A Minibinder Against a Phosphoglycerate Mutase-like Protein

The target is a phosphoglycerate mutase-like protein from Suessiales.

Target sequence: MSVAFCVPLGECKVVHFLRHAEAESNAAAHRFSRGSAEYDAAYADVIHFDSVLSATGQAQCERLRSQLAASARYKAVICSPLRRTLQTASQVFDDHSVPWLALEEAREYSQGHNRPCDCRRSKAQQQADFPQVDFSRVPDGEDAFAQTVETEEALDLRCSALLRILWQRPESHLAVVSHTGFLTRLFSKHLSWSGGPEKAAFSNCELRSVMLAFGDVPD

Starting binder sequence: MEKRRKEYPDEGITVDVEVTDKYIRLVLKDEDGMEFYIKVPTDYDGLSEDEIVDAFVKKYLELQEE

In silico complex, binder last:
């Protein structure tokens, strides 16, 4: 192999995208058929406000952590500020010497108050439970996501905003912990990942590692 | 559409290659069983398919050393 080949890929980063492990809201709803009234009622239950991981979700995190060992390199962790994603990140990734940053840009595709699990506790409560995570970028005050059903255009703007933030960071290896609605949109429209034989939708605690070339590579 | 596998035994890497009319899709598997997904234009910079795969493996290895 000649070293003389110039491949103008621009700067590349490895990003490990992770959907949170099973939450109690997922466990409650997934006992019913998707689209049924019971399924919708389970997700609408206020008991699932900013839901936490189920026992199954905790086991999923343990399994993934064991599988990753030293194989998945990361120099920063970017996380949705919802409890289930913060818990997943904390249980799967254990290097607290790197920056951990909570970003509203990584939140689930918002249904407003229709899904209490997608509504966030106060910034103070999240910071108290996750002291090694930097919440400085999370707004004070009311949870704007709880008050708005997002359009697809708004979701696309958030996907682009997250990618710009990842690009602007100095690290060449990043972990991003988010949700299936957001990640499915990101992969299907913004990363040009149409998926192989696997579906585009993320399973609970599914990690997909991608090499992103910002610049001349088509999306 | 064609699919094949290219092996880099000295590096412990295999790459599954899928070529479409617009894109080459690559799935790199390292020695620890981690999978990495990349996608590039099929006619990127006038390079052959093999040259493109080699360039991306080289870039992957460079990133792993950072």
């Amino acid at each position: 192999m000649s070293v003389a080949f110039c491949v103008p890929l621009g700067e590349c980063k490895v990003v490990h995208f992770l959907r949170h492990a099973e939450a109690e809201s997922n466990a409650a709803a997934h006992r019913f058929s998707r689209g049924s009234a019971e399924y919708d009622a389970a997700y609408a239950d206020v008991i699932h406000f900013d839901s936490v991981l189920s026992a199954t979700g905790q086991a999923q995190c343990e399994r993934l952590r064991s599988q990753l060992a030293a194989s998945a390199r990361y120099k920063a962790v970017i996380c949705s500020p919802l409890r289930r994603t913060l818990q997943t990140a904390s249980q799967v990734f254990d290097d607290h010497s790197v920056p951990w940053l909570a970003l509203e840009e990584a939140r689930e595709y918002s249904q407003g108050h229709n899904r209490p699990c997608d509504c966030r506790r106060s910034k103070a409560q999240q910071q108290a439970d996750f002291p090694q995570v930097d919440f400085s970028r999370v707004p004070d005050g009311e949870d704007a996501f709880a008050q708005t059903v997002e359009t697809e255009e708004a979701l696309d703007l958030r996907c682009s905003a997250l990618l710009r933030i990842l690009w602007q960071r100095p690290e060449s290896h990043l972990a991003v912990v988010s949700h299936t609605g957001f990640l499915t949109r990101l992969f299907s429209k913004h990363l040009s990942w149409s998926g192989g034989p696997e579906k585009a939708a993320f399973s609970n605690c599914e990690l997909r590692s991608v090499m992103l070339a910002f610049g001349d590579v088509p999306d | 559409m064609e699919k094949r596998r290219k092996e880099y035994p000295d590096e412990g890497i295999t790459v599954d290659v899928e070529v479409t009319d617009k894109y080459i899709r690559l799935v790199l598997k390292d020695e620890d069983g981690m999978e990495f997904y990349i996608k590039v234009p099929t006619d990127y910079d006038g390079l052959s398919e093999d040259e493109i795969v080699d360039a991306f493996v080289k870039k992957y290895l460079e990133l792993q050393e950072e």

All structures and effects on binding described here are computed rather than measured.

(1) The first mutant combines M34S and D45F, and the prediction is reduced binding. In the parent sequence, Met34 on the fourth strand rests against target Leu68, Ser71 and Ala72, while Asp45, in a loop, grazes target Pro8. The mutant cannot be placed reliably. Serine may be too short to replace methionine, although either edit could be responsible.

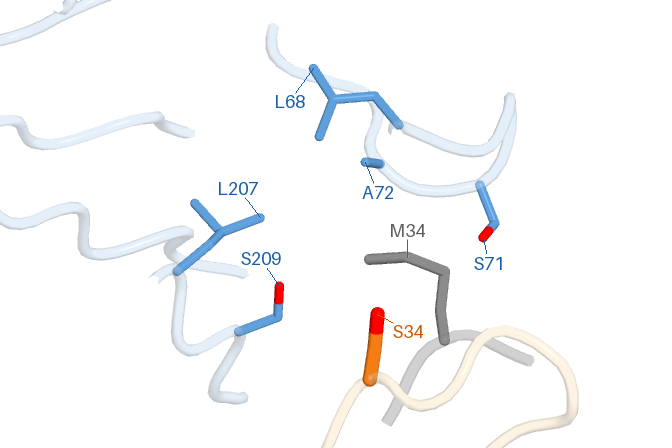
M34S is shown near target Leu68, Ser71 and Ala72, with the old side chain gray, the new one orange and target residues blue. Only one of the repeated predictions is pictured each time, with dashes for its possible hydrogen bonds; the text follows the consensus of the predictions, so the two can differ.

(2) Predicted affinity after M34E and K39A is lower, again without a dependable pose. Glutamate puts a charge in methionine's partly nonpolar site, and alanine removes the side chain of Lys39, which hydrogen-bonds from the same strand to the backbone of target Ser192. The two effects cannot be separated here.

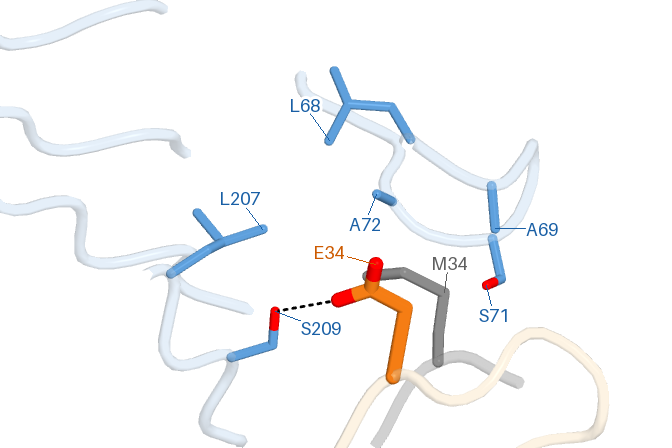
M34E is shown with target Leu68, Ser71 and Ala72.

(3) The binder with E51V and L63Q should bind less avidly than the parent sequence. Both sites lie on the helix: Glu51 only brushes target Phe5, whereas Leu63 lies against target Cys12 and Met211. Glutamine makes that contact more polar, but with the mutant's placement uncertain, the cause remains open.

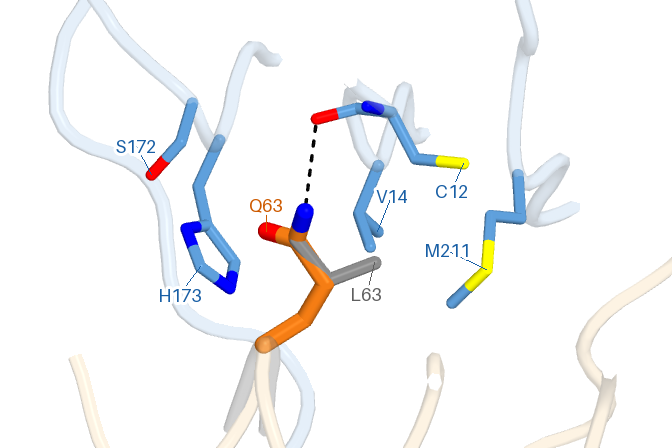
L63Q is shown with target Cys12, Val14 and Met211.

(4) The net prediction for K39S and L63N is essentially unaffected binding, so neither is kept. Ser39 preserves lysine's hydrogen bond to target Ser192. Asn63 loses target Cys12 but still meets Met211, and its backbone bonds to target Arg73 as well as His173. Position 63 can therefore accept a polar residue, which weakens polarity as an explanation for the previous mutant.

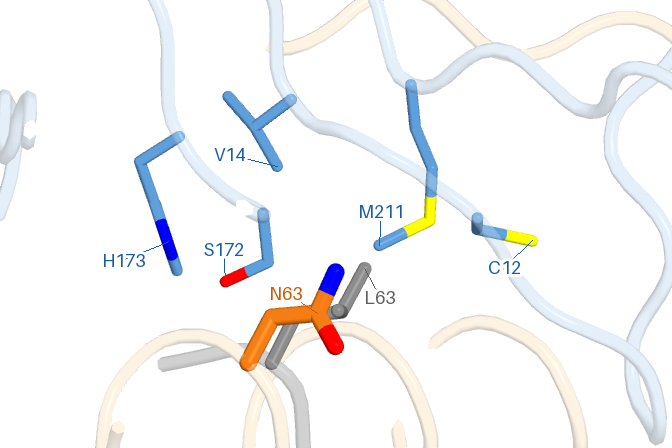
L63N is shown with target Cys12, His173 and Met211.

(5) The Y44M and E51A form is expected to grip about as tightly as the parent sequence, which stays in place. Methionine retains the loop's contact with target Pro8 and Leu9 but gives up tyrosine's hydrogen bonds to their backbone and its contact with Val7. Ala51 merely skims target Val7. Nonpolar bulk may be enough at position 44.

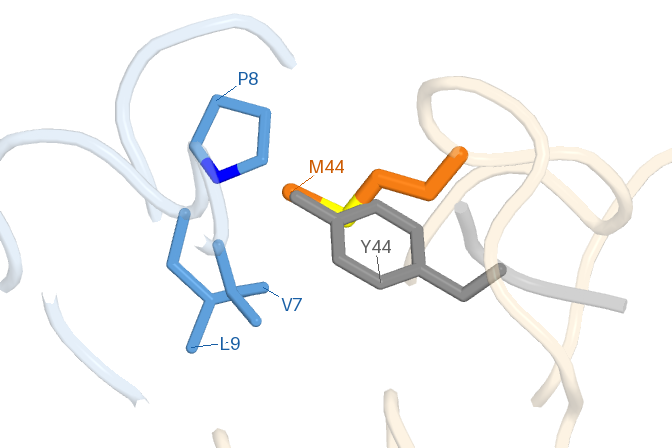
Y44M is shown with target Val7, Pro8 and Leu9.

(6) For F36S with D45I, the model predicts reduced binding. Phe36, on the fourth strand, covers Val14, His16 and Ser209 on the target's strands, a surface that serine is probably too small to span. No trustworthy complex emerges, and the replacement of Asp45 may also contribute.

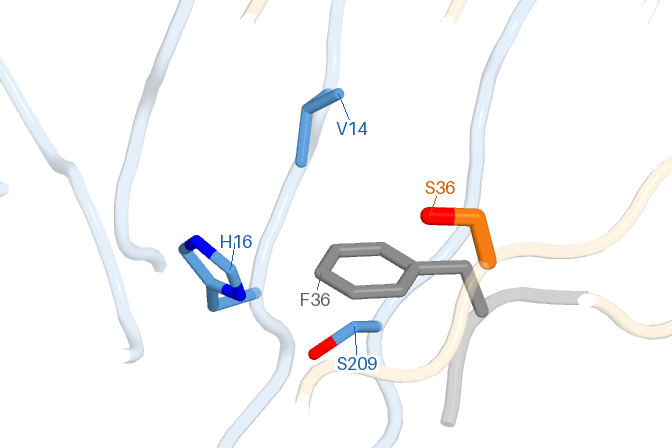
F36S, with the mutant laid onto the earlier pose, is shown with target Val14, His16 and Ser209.

(7) Computed affinity after D32P and E51V falls, and the binder's position becomes uncertain. Asp32 hydrogen-bonds from a loop to target Ser71; proline cannot make that side-chain bond and constrains the backbone. Both mutants containing E51V fare poorly, however, so proline may not be the cause.

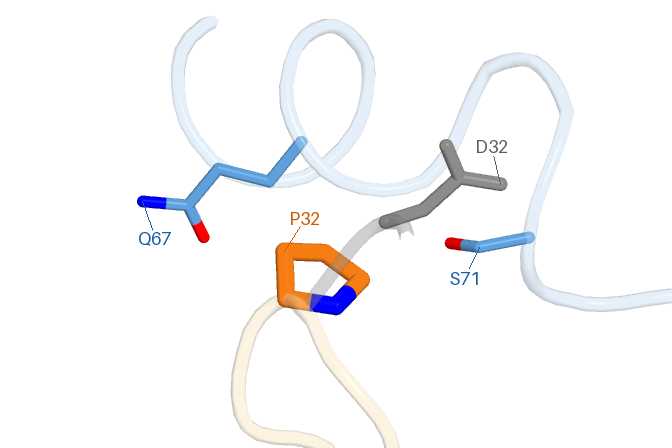
D32P is shown with target Gln67 and Ser71.

(8) With P41W and D54F, the binder should hold the target less avidly. Pro41, on the fourth strand, sits against target Pro218, and Asp54, on the helix, has no lasting contact. The rings may crowd the interface or disturb the fold, but the pose is too doubtful to tell.

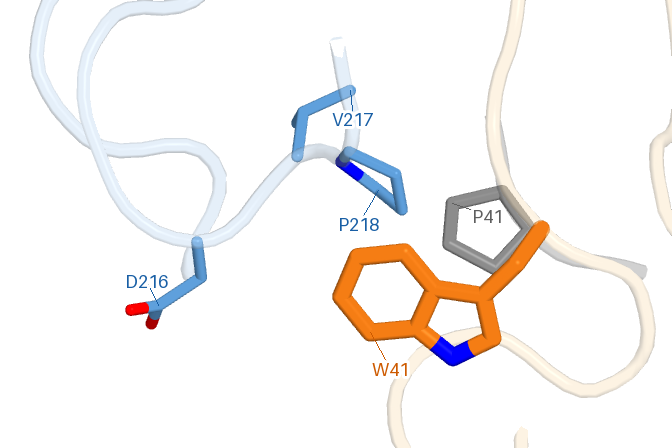
P41W, with the mutant laid onto the earlier pose, is shown with target Asp216, Val217 and Pro218.

(9) On balance, L47A and K58H leave predicted binding about the same and are not retained. Previously without steady partners, loop position 47 now meets target Val7 and helix position 58 meets target Phe5. Binder Tyr44 meanwhile loses its packing against target Leu9, so the gains and loss may cancel.

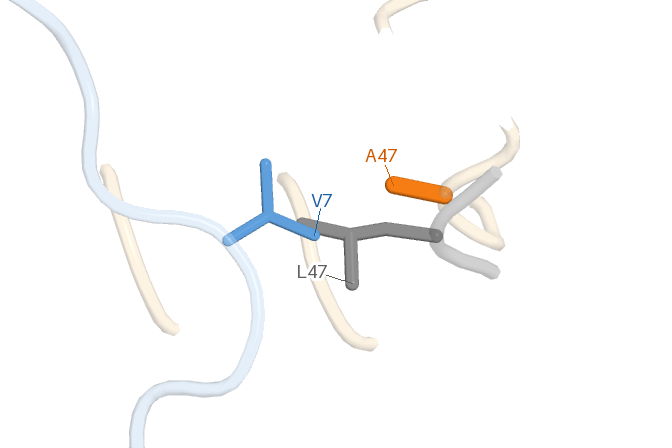
L47A, with the old binder laid onto the new pose, is shown with target Val7.

(10) The F36Q and Y37V form is predicted to grip less tightly and has no convincing pose. Tyr37 lies against target Trp193, and its backbone pairs with target Ser209 and Met211, joining the strands of the two proteins. Valine could preserve that pairing, but removing two adjacent aromatic rings probably strips away the packing around it.

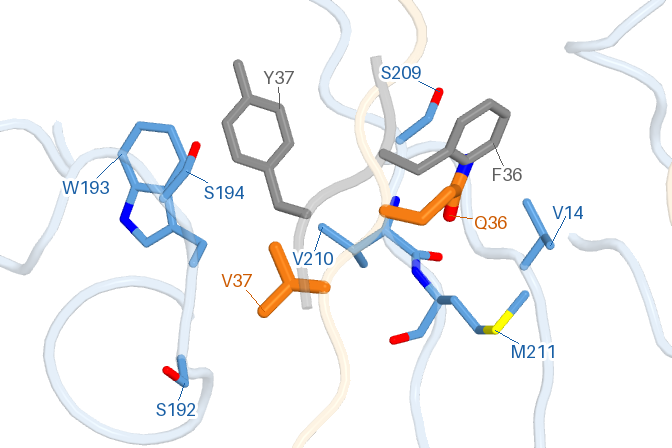
Y37V and F36Q are shown with target Val14, Trp193, Ser209 and Met211.

(11) Pairing E51F with Q64E gives a prediction of weaker binding. Gln64, late in the helix, hydrogen-bonds to target His173 and, through its backbone, to Arg73. Glutamate replaces its neutral amide with a charge, while phenylalanine adds bulk at the marginal position 51. Without a credible pose, neither can be singled out.

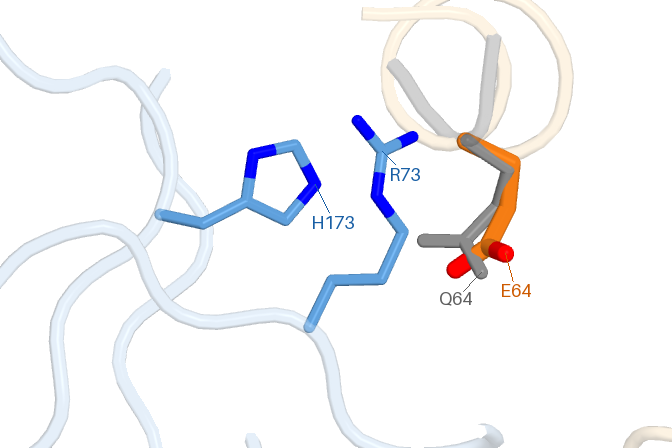
Q64E is shown with target Arg73 and His173.

(12) Modelled affinity after D45W and E65D is reduced, and no stable placement is found. The original residues only graze target Pro8 and Arg73, respectively, so lost contacts explain little. All three hydrophobic replacements of Asp45 occur in poorer mutants, suggesting a preference for polarity, although each comes with another edit.

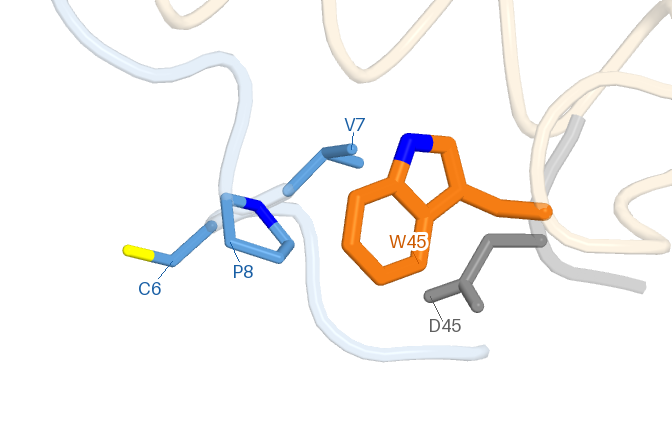
D45W is shown with target Cys6, Val7 and Pro8.

(13) The binder with R25Y and K39A should bind far more avidly, and it becomes the parent sequence. Arg25, on the third strand, has no steady partner, but tyrosine lies along target Ser192, Trp193 and Ser194. Ala39 gives up lysine's hydrogen bond, still touches target Ser192 and gains Phe5. The pose shifts, bringing binder Tyr23, Tyr37 and Phe56 against target Ser192, Arg208 and Val7, respectively. The ring plausibly supplies a broad surface for this target loop while alanine makes room, though neither edit is tested alone.

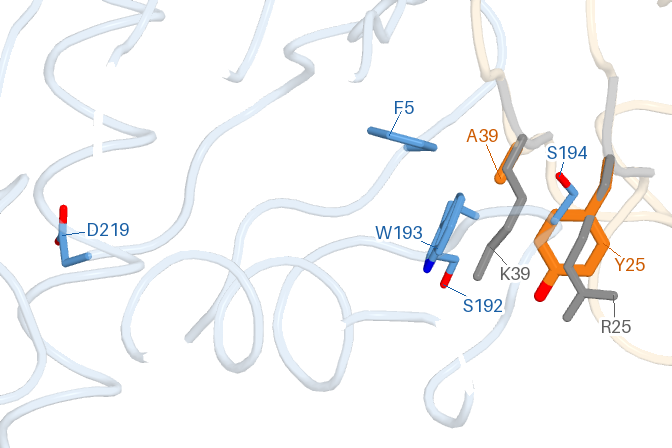
K39A and R25Y are shown with target Phe5, Ser192, Trp193 and Ser194.

(14) The overall prediction for F56L and E66P is poorer binding. On the helix, Phe56 contacts target Val7 and Met211, whereas the smaller leucine scarcely reaches Met211. Proline at the binder's terminus loses hydrogen bonds to target Arg73 and Ser172. The backbone of binder Glu65 takes over the bond to Arg73, apparently without making up the deficit.

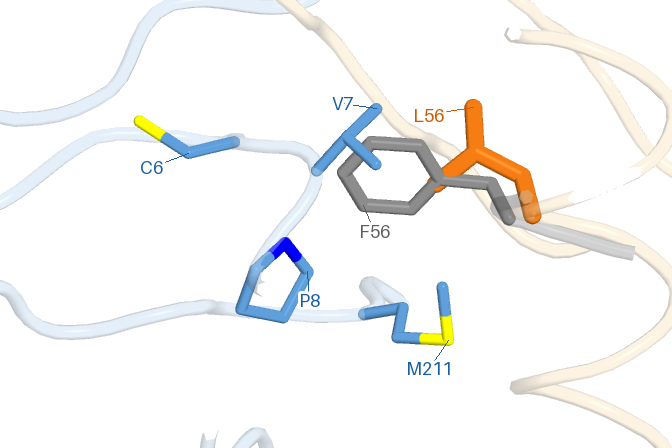
F56L is shown with target Val7 and Met211.

(15) The D32E and Y44S form is expected to grip less tightly. Glu32 touches target Ser71 as aspartate does, but Ser44 loses tyrosine's contact with target Val7, and binder Phe56 loses Val7 too. Together with the earlier tolerance of methionine, this suggests that position 44 needs a sizeable side chain.

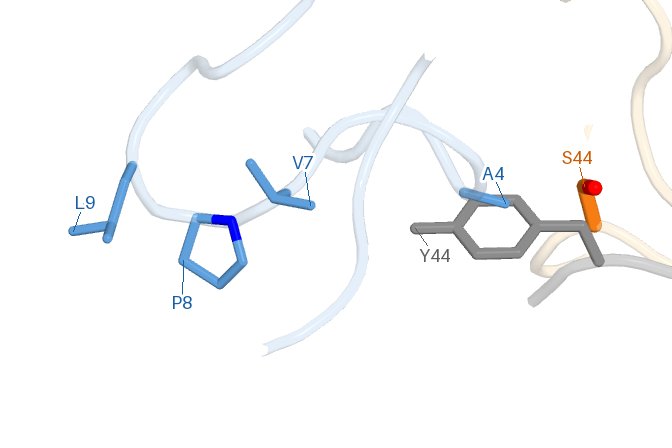
Y44S is shown with target Val7, Pro8 and Leu9.

(16) For Y25R with Q64F, the prediction is greatly reduced binding. Arginine retains only Ser194 of tyrosine's target partners. Phe64 meets target Val14, Ser71, Arg73 and His173 but lacks glutamine's hydrogen bonds. Binder Leu63 also loses target Met211, and binder Glu66 loses its bond to target Ser172; new bonds from binder Leu26 and Asp30 do not compensate. The result supports a major role for Tyr25 without isolating it.

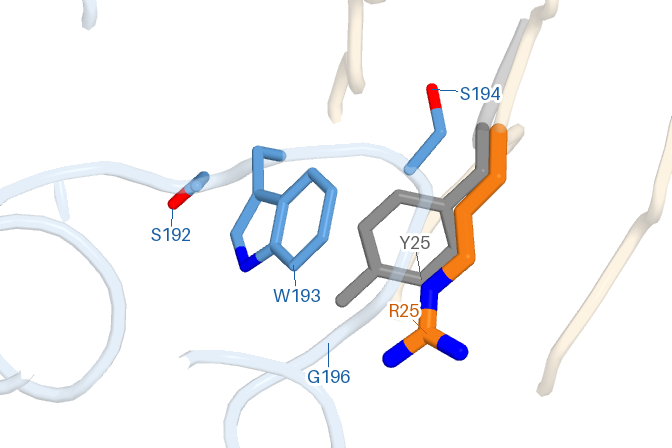
Y25R is shown with target Ser192, Trp193 and Ser194.

(17) Predicted affinity after Y23F and E35L is essentially unchanged, and neither edit is adopted. On the third strand, Phe23 meets target Ser192 as tyrosine does, so the hydroxyl appears dispensable. Position 35, on the fourth, still only brushes target Ser209. Binder Asp30 and Asp32 gain hydrogen bonds to target Ser71 as packing there is lost, with no evident net benefit.

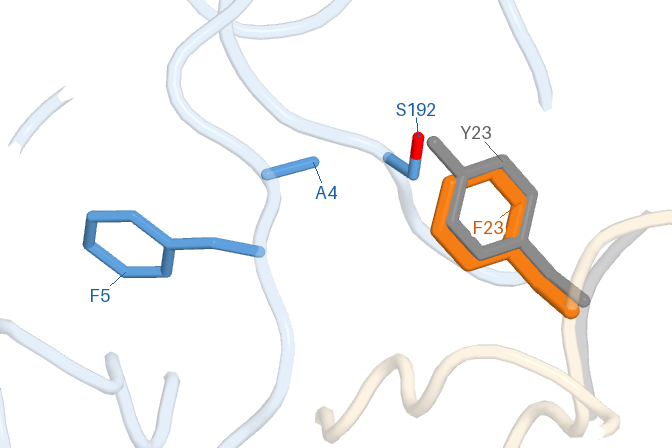
Y23F is shown with target Phe5 and Ser192.

(18) With L47M and Y60F, the binder should bind more avidly, and both edits are kept. Tyr60, on the helix, hardly reaches target Met211, whereas phenylalanine settles against it. Removing the hydroxyl plausibly suits this nonpolar partner. Met47, like leucine, has no steady contact, though an indirect effect is possible. Elsewhere, binder Asp30 and Gln64 gain hydrogen bonds to target Ser71, while binder Tyr44 loses target Val7.

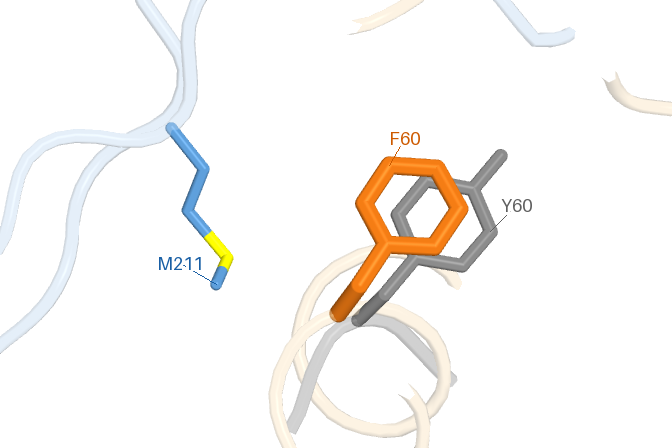
Y60F is shown with target Met211.

The best design carries R25Y, K39A, L47M and Y60F. It has a confidently modelled interface and is predicted to bind far better than the starting binder.

Final binder sequence: MEKRRKEYPDEGITVDVEVTDKYIYLVLKDEDGMEFYIAVPTDYDGMSEDEIVDAFVKKFLELQEE

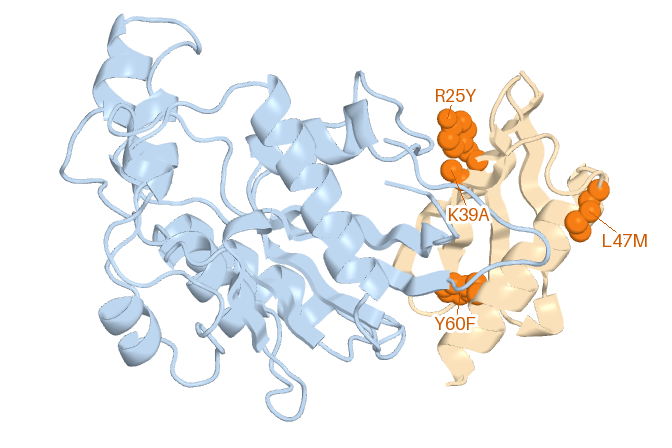
The final complex is shown with the target pale blue, the binder pale orange and the side chains that differ from the start as orange spheres.

The predictions favor a binder whose fourth strand pairs with target Ser209 and Met211, with aromatic residues at binder positions 36 and 37 covering target Val14 and Trp193. They favor tyrosine at 25 together with alanine at 39 against the target loop from Ser192 to Ser194. Target Met211 is best served by nonpolar side chains, notably binder Phe56 and Phe60, although position 63 tolerates asparagine. Binder Met34 and a sizeable residue at 44 supply packing at the edges, while Gln64 and Glu66 provide hydrogen bonds around target Arg73, Ser172 and His173.

Because the edits come in pairs, the cautions are provisional. The predictions argue against shrinking binder positions 36, 37, 44 or 56, placing serine or glutamate at 34, restoring arginine at 25, replacing Gln64, introducing proline at 32 or 66, or adding hydrophobic bulk at 41, 45, 51 or 54.